Fitting a minibinder to an ArsR family regulator

A methionine sits on a helix of our target, an ArsR family transcriptional regulator from Roseospira, with strands and loops close by. A 75-residue helical binder lies across this patch.

Target: MIDAKDAKEVAAQEQRLLILRALMDTPAREMNDGMARTALDFRGHRLGIDRVRILLSWLRDARCVEIEDLGQYWVARLTPLGAEVVRAQTVLPGVAHPQDVR

Starting binder: SREEKERLAKELKELLDELDRIAPPDDDTAHGIIAYFRRKLREGREPPEELKWLIKLVKMLIEQVKKAKAAEAAQ

Predicted structure:
């Protein structure tokens, strides 16, 4: 059952957590997609904006963020559920555990 | 305070102008971030704490661009 698709999904779960952490580090719990891309790049995840938007859309569908599409960029805002996930107050399948990611 | 907020907003605007000058024209990520921060400045709802954080981030982005240019010049 484990193959290249599973490795890509494991990486995506880490990237989703890293986005939530980046949002948690902002005073307004908010960032645009370019900031999310930059935060991932700082952690060694060099992704195109389309891949970042796929991660953000997953998080929105899981209710961990809200998204405002402004054309040139998206704005993501952390929800209470997203904050609980990053603080390890709840477990969400599809997001890496905070203790597993530095 | 209003005076602190106005000072920080002016500083952020100047840093965004610098980033705009040095960022490659086709760096859509950098220009998207610049547009986002400029929108926040126009709306004027940010407290001084957030402005200080944004200033720190833009300074870091400026240094990244300068570092990349220096690395290219060294090759």
């Amino acid at each position: 059952m484990i193959d290249a698709k599973d490795a890509k999904e494991v990486a995506a779960q880490e990237q989703r957590l890293l986005i939530l952490r980046a949002l948690m580090d902002t005073p307004a719990r908010e960032m645009n997609d370019g900031m999310a891309r930059t935060a991932l790049d700082f952690r060694g995840h060099r992704l195109g904006i389309d891949r970042v938007r796929i991660l953000l859309s997953w998080l929105r569908d899981a209710r961990c963020v809200e998204i405002e599409d402004l054309g040139q960029y998206w704005v993501a805002r952390l929800t209470p559920l997203g904050a609980e996930v990053v603080r390890a107050q709840t477990v969400l399948p599809g997001v890496a555990h905070p203790q597993d990611v530095r | 305070s209003r005076e602190e907020k106005e000072r920080l907003a002016k500083e952020l605007k100047e840093l965004l102008d610098e980033l705009d000058r040095i960022a490659p024209p086709d760096d859509d990520t950098a220009h998207g971030i610049i547009a986002y921060f400029r929108r926040k400045l126009r709306e004027g709802r940010e407290p001084p704490e957030e402005l200080k954080w944004l200033i720190k981030l833009v300074k870091m982005l400026i240094e990244q661009v300068k570092k990349a240019k220096a690395a290219e010049a060294a090759q």

The structures and binding effects here all come from computation, and none has been measured. Every mutation is in the binder, and each mutant is compared with the parent sequence, the best design so far.

1. Problem: Is the G32R, K40N, M60F mutant a gain or a loss for binding? Solution: A large predicted loss. In the parent's helix 2, G32 makes a backbone hydrogen bond to target N32, and K40 forms a salt bridge with target E30. M60, in helix 3, rests on target F42. The mutant has no reliable placement, but arginine may crowd the close backbone approach, and neutral asparagine cannot keep a salt bridge.

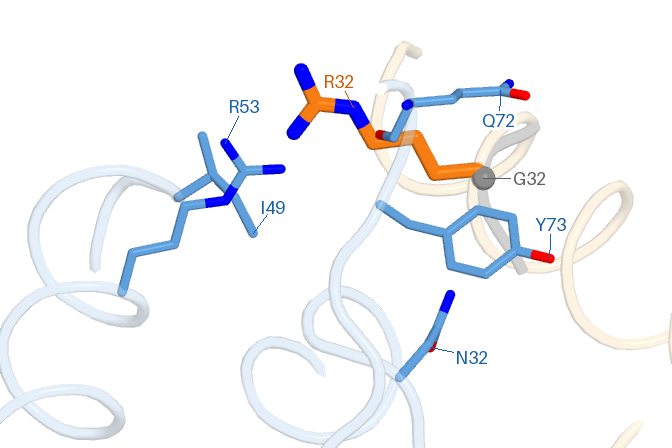
G32R laid onto the parent's pose near target N32, Q72 and Y73, with the old side chain gray, the new one orange and target residues blue. In every panel, a dashed line is a polar contact in that particular model; the discussion ignores those that don't recur across predictions.

2. Problem: Is K40Q with W53F an improvement over the parent sequence? Solution: No, it is modelled as a big step backward. The parent's W53, in helix 3, hydrogen-bonds to the backbone of target D25 and lies against target T26, P27 and M35. Phenylalanine lacks that hydrogen-bond donor, and glutamine lacks the charge that pairs with target E30. With no dependable pose, either could be responsible.

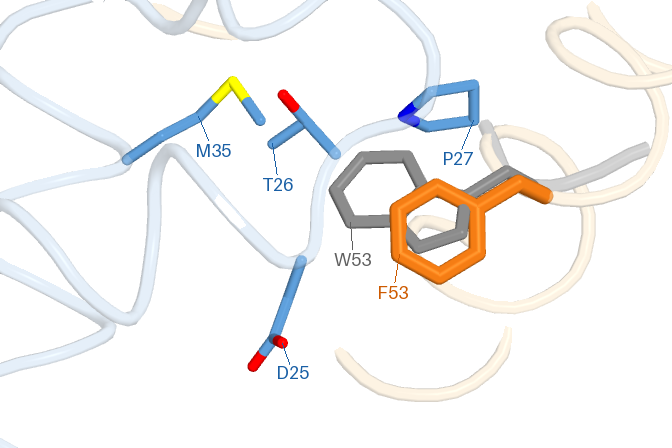
W53F overlaid on the parent's pose beside target D25, T26, P27 and M35.

3. Problem: Do G32A and K40N improve recognition of the target? Solution: No, predicted recognition worsens sharply. The mutant's position is uncertain. Even alanine's methyl group may be too much where the binder's backbone meets target N32, though the salt bridge to target E30 is also given up again.

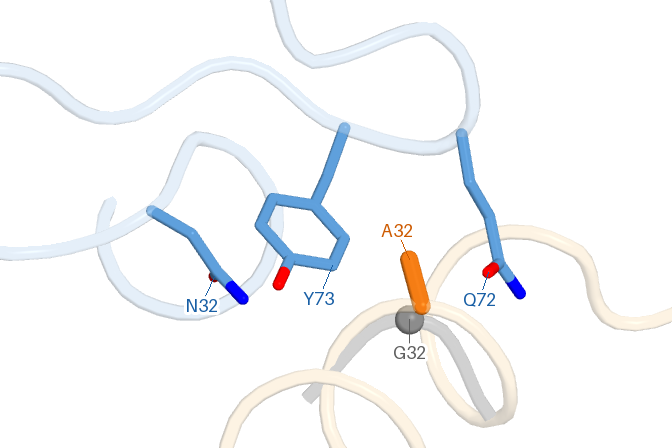
G32A near target N32, Q72 and Y73.

4. Problem: Is binding impaired by I33W and L61Y? Solution: Yes, severely, in the prediction. The parent's I33, in helix 2, fits against G34 and M35 on the target helix, while its L61, in helix 3, only grazes target T38. No convincing complex emerges. Glycine lets a neighboring helix come close, so tryptophan may be too bulky here.

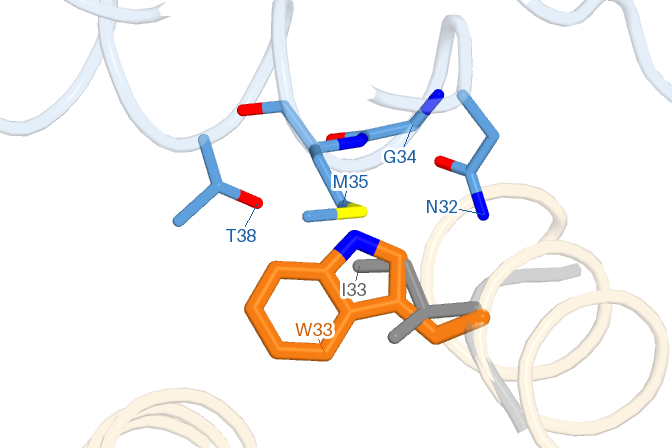
I33W beside target N32, G34, M35 and T38.

5. Problem: What consequence do I33V, R39K and Q64A have for binding? Solution: Binding is expected to become much weaker. Valine shortens the side chain covering target G34 and M35. Lysine keeps the charge of binder R39, in helix 2, but may not reproduce its salt bridge to target E68 and packing on target L70. Binder Q64, in helix 3, has no lasting contact to lose. The pose is unresolved, so these explanations are tentative.

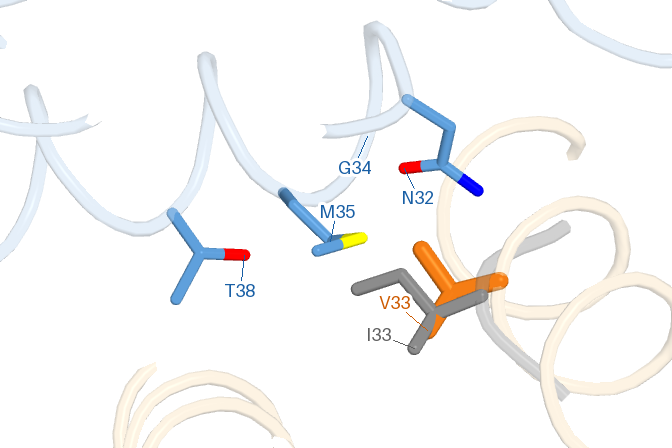
I33V beside target N32, G34, M35 and T38.

6. Problem: What do T29D, Y36N and R39W do to binding? Solution: They greatly impair predicted binding. The parent's Y36, in the middle of helix 2, hydrogen-bonds to target E30 and nestles among target E30, M31, N32, M35, Y73 and V75. Its T29, earlier in that helix, touches target G34 and hydrogen-bonds to target R37. Aspartate might suit that arginine, but asparagine cannot fill a tyrosine's space, and tryptophan cannot charge-pair with target E68. No trustworthy pose remains.

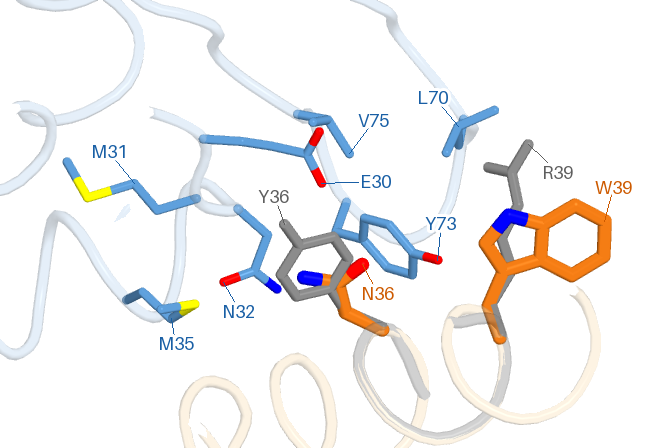
Y36N and R39W overlaid on the parent's pose among target E30, M35, L70, Y73 and V75.

7. Problem: Would you call R39H with E50N a gain or a loss? Solution: Seemingly a heavy loss, as computed. Binder H39 gives up arginine's salt bridge to target E68 and its packing on target L70, and merely brushes target Y73. In helix 3, binder N50 rests on target P27 just as E50 does. The likelier culprit is therefore histidine, which is shorter than arginine and usually uncharged.

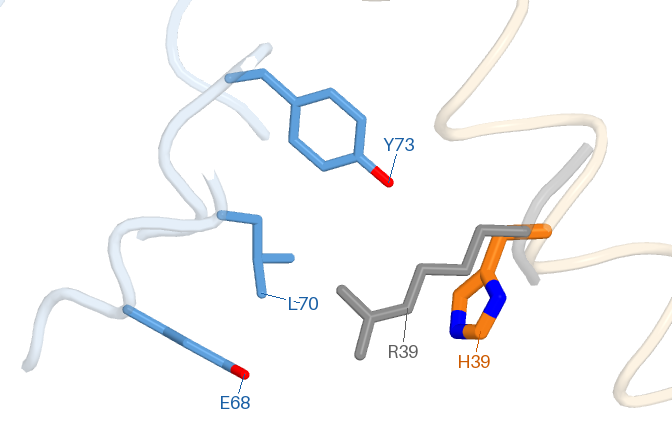
R39H near target E68, L70 and Y73.

8. Problem: Is the I33V, Y36E, K40T mutant an improvement on the parent sequence? Solution: No, it is predicted to fall far behind. The binder finds no clear placement. Glutamate replaces the aromatic ring with a negative charge near target E30, just as threonine removes the positive charge there, so repulsion is plausible. Valine also trims the side chain facing target M35.

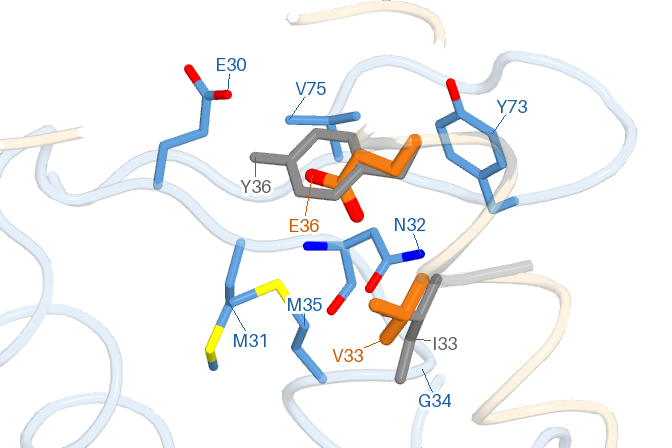
Y36E and I33V overlaid on the parent's pose near target E30, G34, M35 and Y73.

9. Problem: Do F37S, E49M and E50F confer better recognition? Solution: No, modelled recognition is far worse. The parent's F37, in helix 2, leans on target M35. Its E50 sits against P27 in a target loop, which its E49 hardly reaches. The mutant's pose is unreliable, but small, polar serine probably covers the methionine poorly, and extra hydrophobic bulk by the loop does not rescue it.

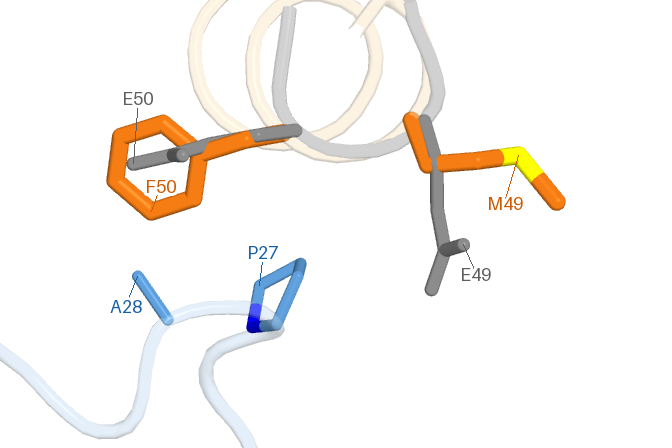
E50F and E49M overlaid on the parent's pose beside target P27 and A28.

10. Problem: Is binding impaired by T29F, A35V and Y36F? Solution: Yes, badly, according to the prediction. The phenylalanines lack the hydroxyls that hydrogen-bond to target R37 and E30. Valine adds bulk in helix 2, where binder A35 meets target Y73. Lost hydrogen bonds or crowding could explain why no credible pose appears.

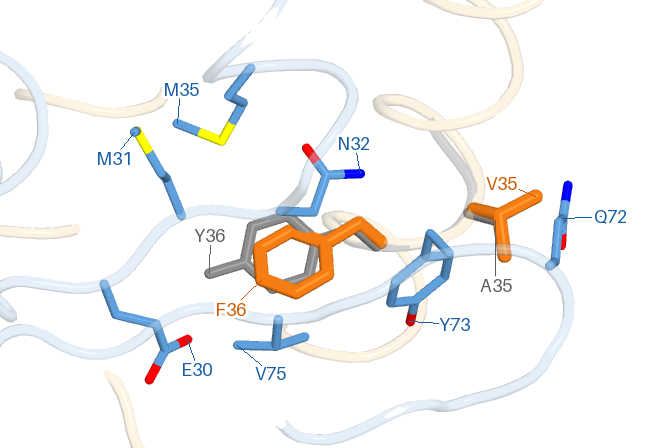
Y36F and A35V overlaid on the parent's pose near target E30, M35, Y73 and V75.

11. Problem: What consequence do W53F and Q64M have for binding? Solution: Predicted binding becomes stronger. Binder F53 stays on target T26 and P27, though it loses tryptophan's hydrogen bond to target D25 and its contact with target M35. Binder M64 reaches target F42, where glutamine has no steady partner. That hydrophobic contact may help, but neither mutation is tested alone. Since W53F is tolerated here, K40Q becomes the stronger suspect in mutant 2. Both mutations enter the parent sequence.

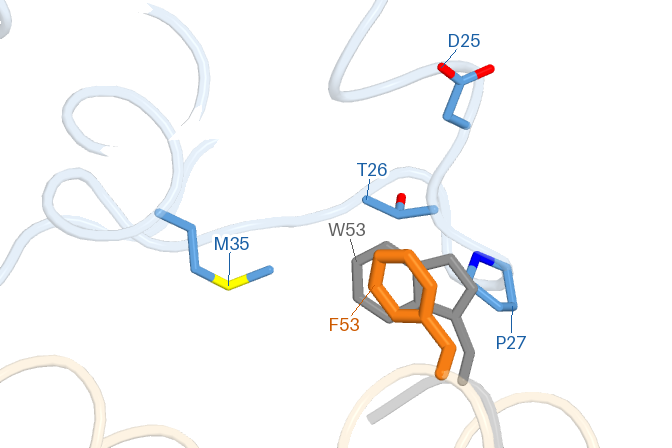
W53F beside target D25, T26, P27 and M35.

12. Problem: What do I33V, A35I and E50R do to binding? Solution: They are computed to impair it greatly. Valine shrinks the side chain against target G34 and M35, while isoleucine may crowd target Y73. Arginine reverses the charge at binder position 50, which now only skims target P27 and A28. Without a firm pose, the blame cannot be divided.

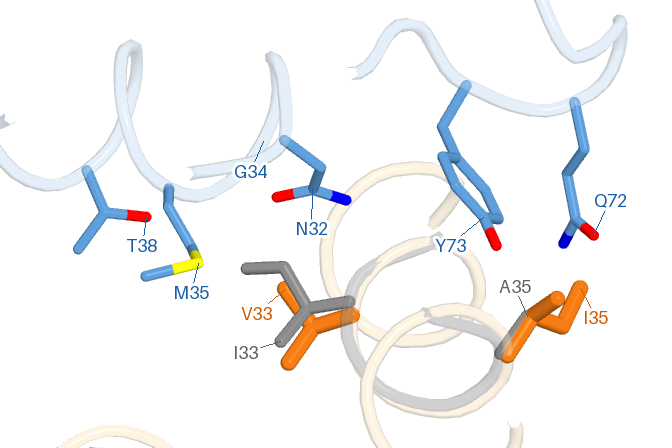
I33V and A35I overlaid on the parent's pose near target G34, M35 and Y73.

13. Problem: Is Y36P with E50R a gain or a loss? Solution: A steep loss, by prediction. No well-defined complex forms. Proline removes the ring and hydroxyl that engage target E30 and its neighbors, and it probably distorts helix 2 as well. The share due to E50R is unknown.

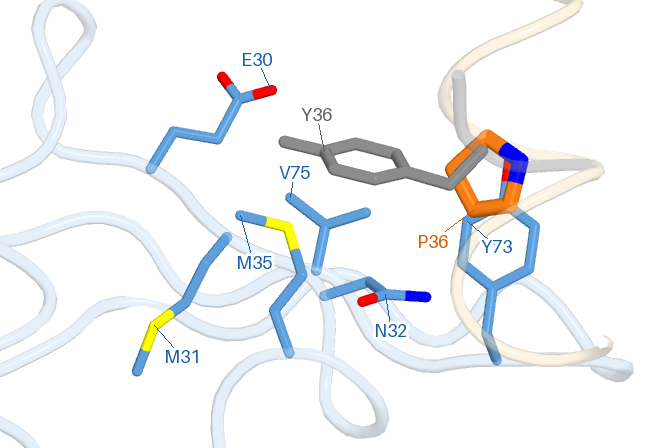
Y36P overlaid on the parent's pose among target E30, M31, N32, M35, Y73 and V75.

14. Problem: Is the E3A, L57Y, E72A mutant an improvement over the parent sequence? Solution: Yes, a predicted improvement. In helix 3, binder Y57 packs against target M35 as leucine does, and binder F53 now reaches that methionine too. Aromatic rings pair well with methionine's sulfur, which may explain the gain. Binder positions 3 (helix 1) and 72 (helix 3) have no regular target contact before or after, though the alanines could act through charge or helix stability. All three mutations are carried forward.

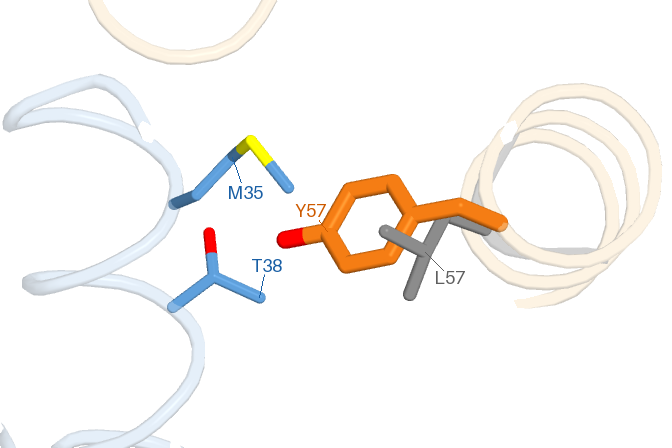
L57Y beside target M35 and T38.

15. Problem: Do Y36H, F37M and Y57L improve recognition? Solution: No, recognition is expected to be much poorer. Binder H36 keeps target N32, Y73 and V75 but lets go of target E30, M31 and M35. Binder L57 still touches target M35, but binder M37 scarcely does, and binder F53 loses it. Stripping aromatic cover from the methionine is a plausible cause.

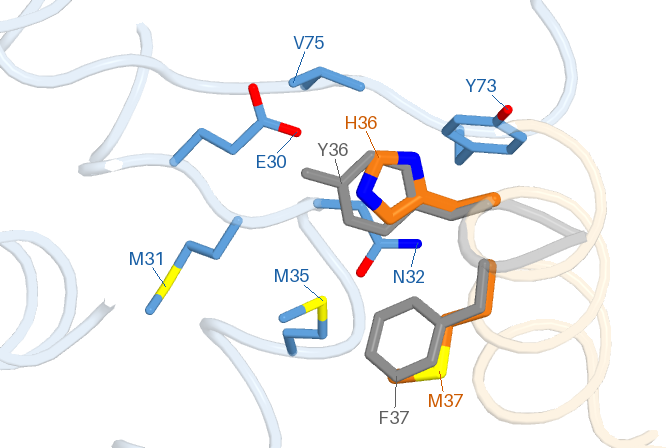
Y36H and F37M near target E30, M35, Y73 and V75.

16. Problem: Is binding impaired by T29L and Y36H? Solution: Yes, modelled binding drops a long way. Binder L29 lies against target G34, R37 and I49 but cannot make threonine's hydrogen bond to the arginine. Binder H36 hydrogen-bonds to target E30 and N32, yet no longer packs on target E30, M31 or M35. Binder G32 also loses its bond to target N32, and binder I33 its contact with target G34. The new contacts apparently cannot make up for a looser helix 2.

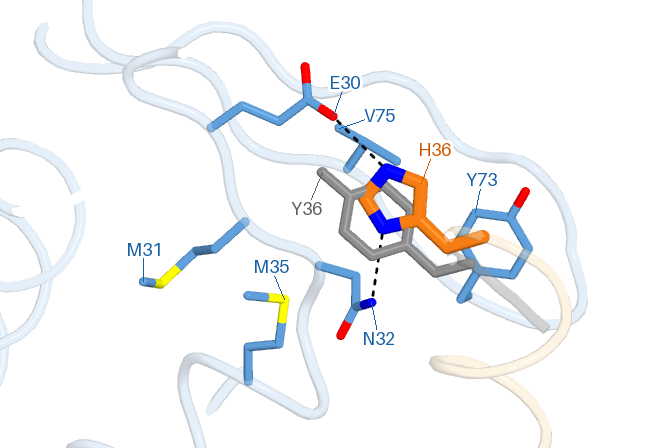
Y36H among target E30, M31, N32, M35, Y73 and V75.

The best design overall is mutant 14, which carries E3A, W53F, L57Y, Q64M and E72A. It is predicted to bind far better than the starting design, with a confidently modelled interface.

Final binder: SRAEKERLAKELKELLDELDRIAPPDDDTAHGIIAYFRRKLREGREPPEELKFLIKYVKMLIEMVKKAKAAAAAQ

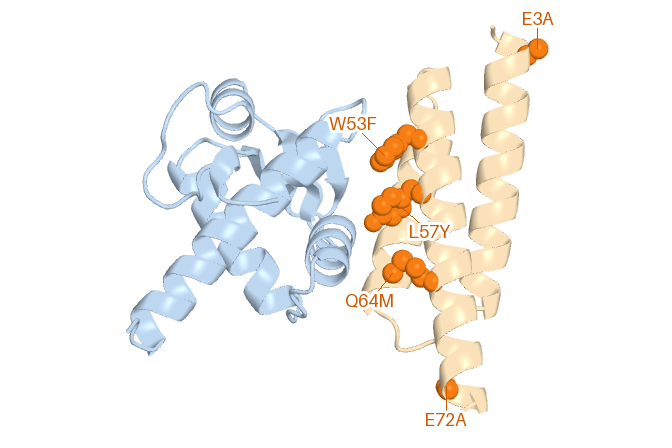
The whole final complex, with the target pale blue, the binder pale orange and side chains that differ from the start shown as orange spheres.

So what does this target want? The predictions favor hydrophobic, largely aromatic cover for target M35, supplied by binder I33, Y36, F37, F53 and Y57. Binder Y36 has the broadest reach, with a ring for packing and a hydroxyl for target E30. Around it, they favor positive binder residues R39 and K40 opposite target E68 and E30, the hydroxyl of binder T29 for target R37, and small binder residues G32 and A35 against target N32 and Y73.

Mutations came in groups, so these preferences are inferences. Still, every mutant that alters helix 2 fares far worse, while both predicted gains involve helix 3. The predictions argue against crowding the small positions, removing the salt bridges, replacing binder Y36 or thinning the cover over target M35.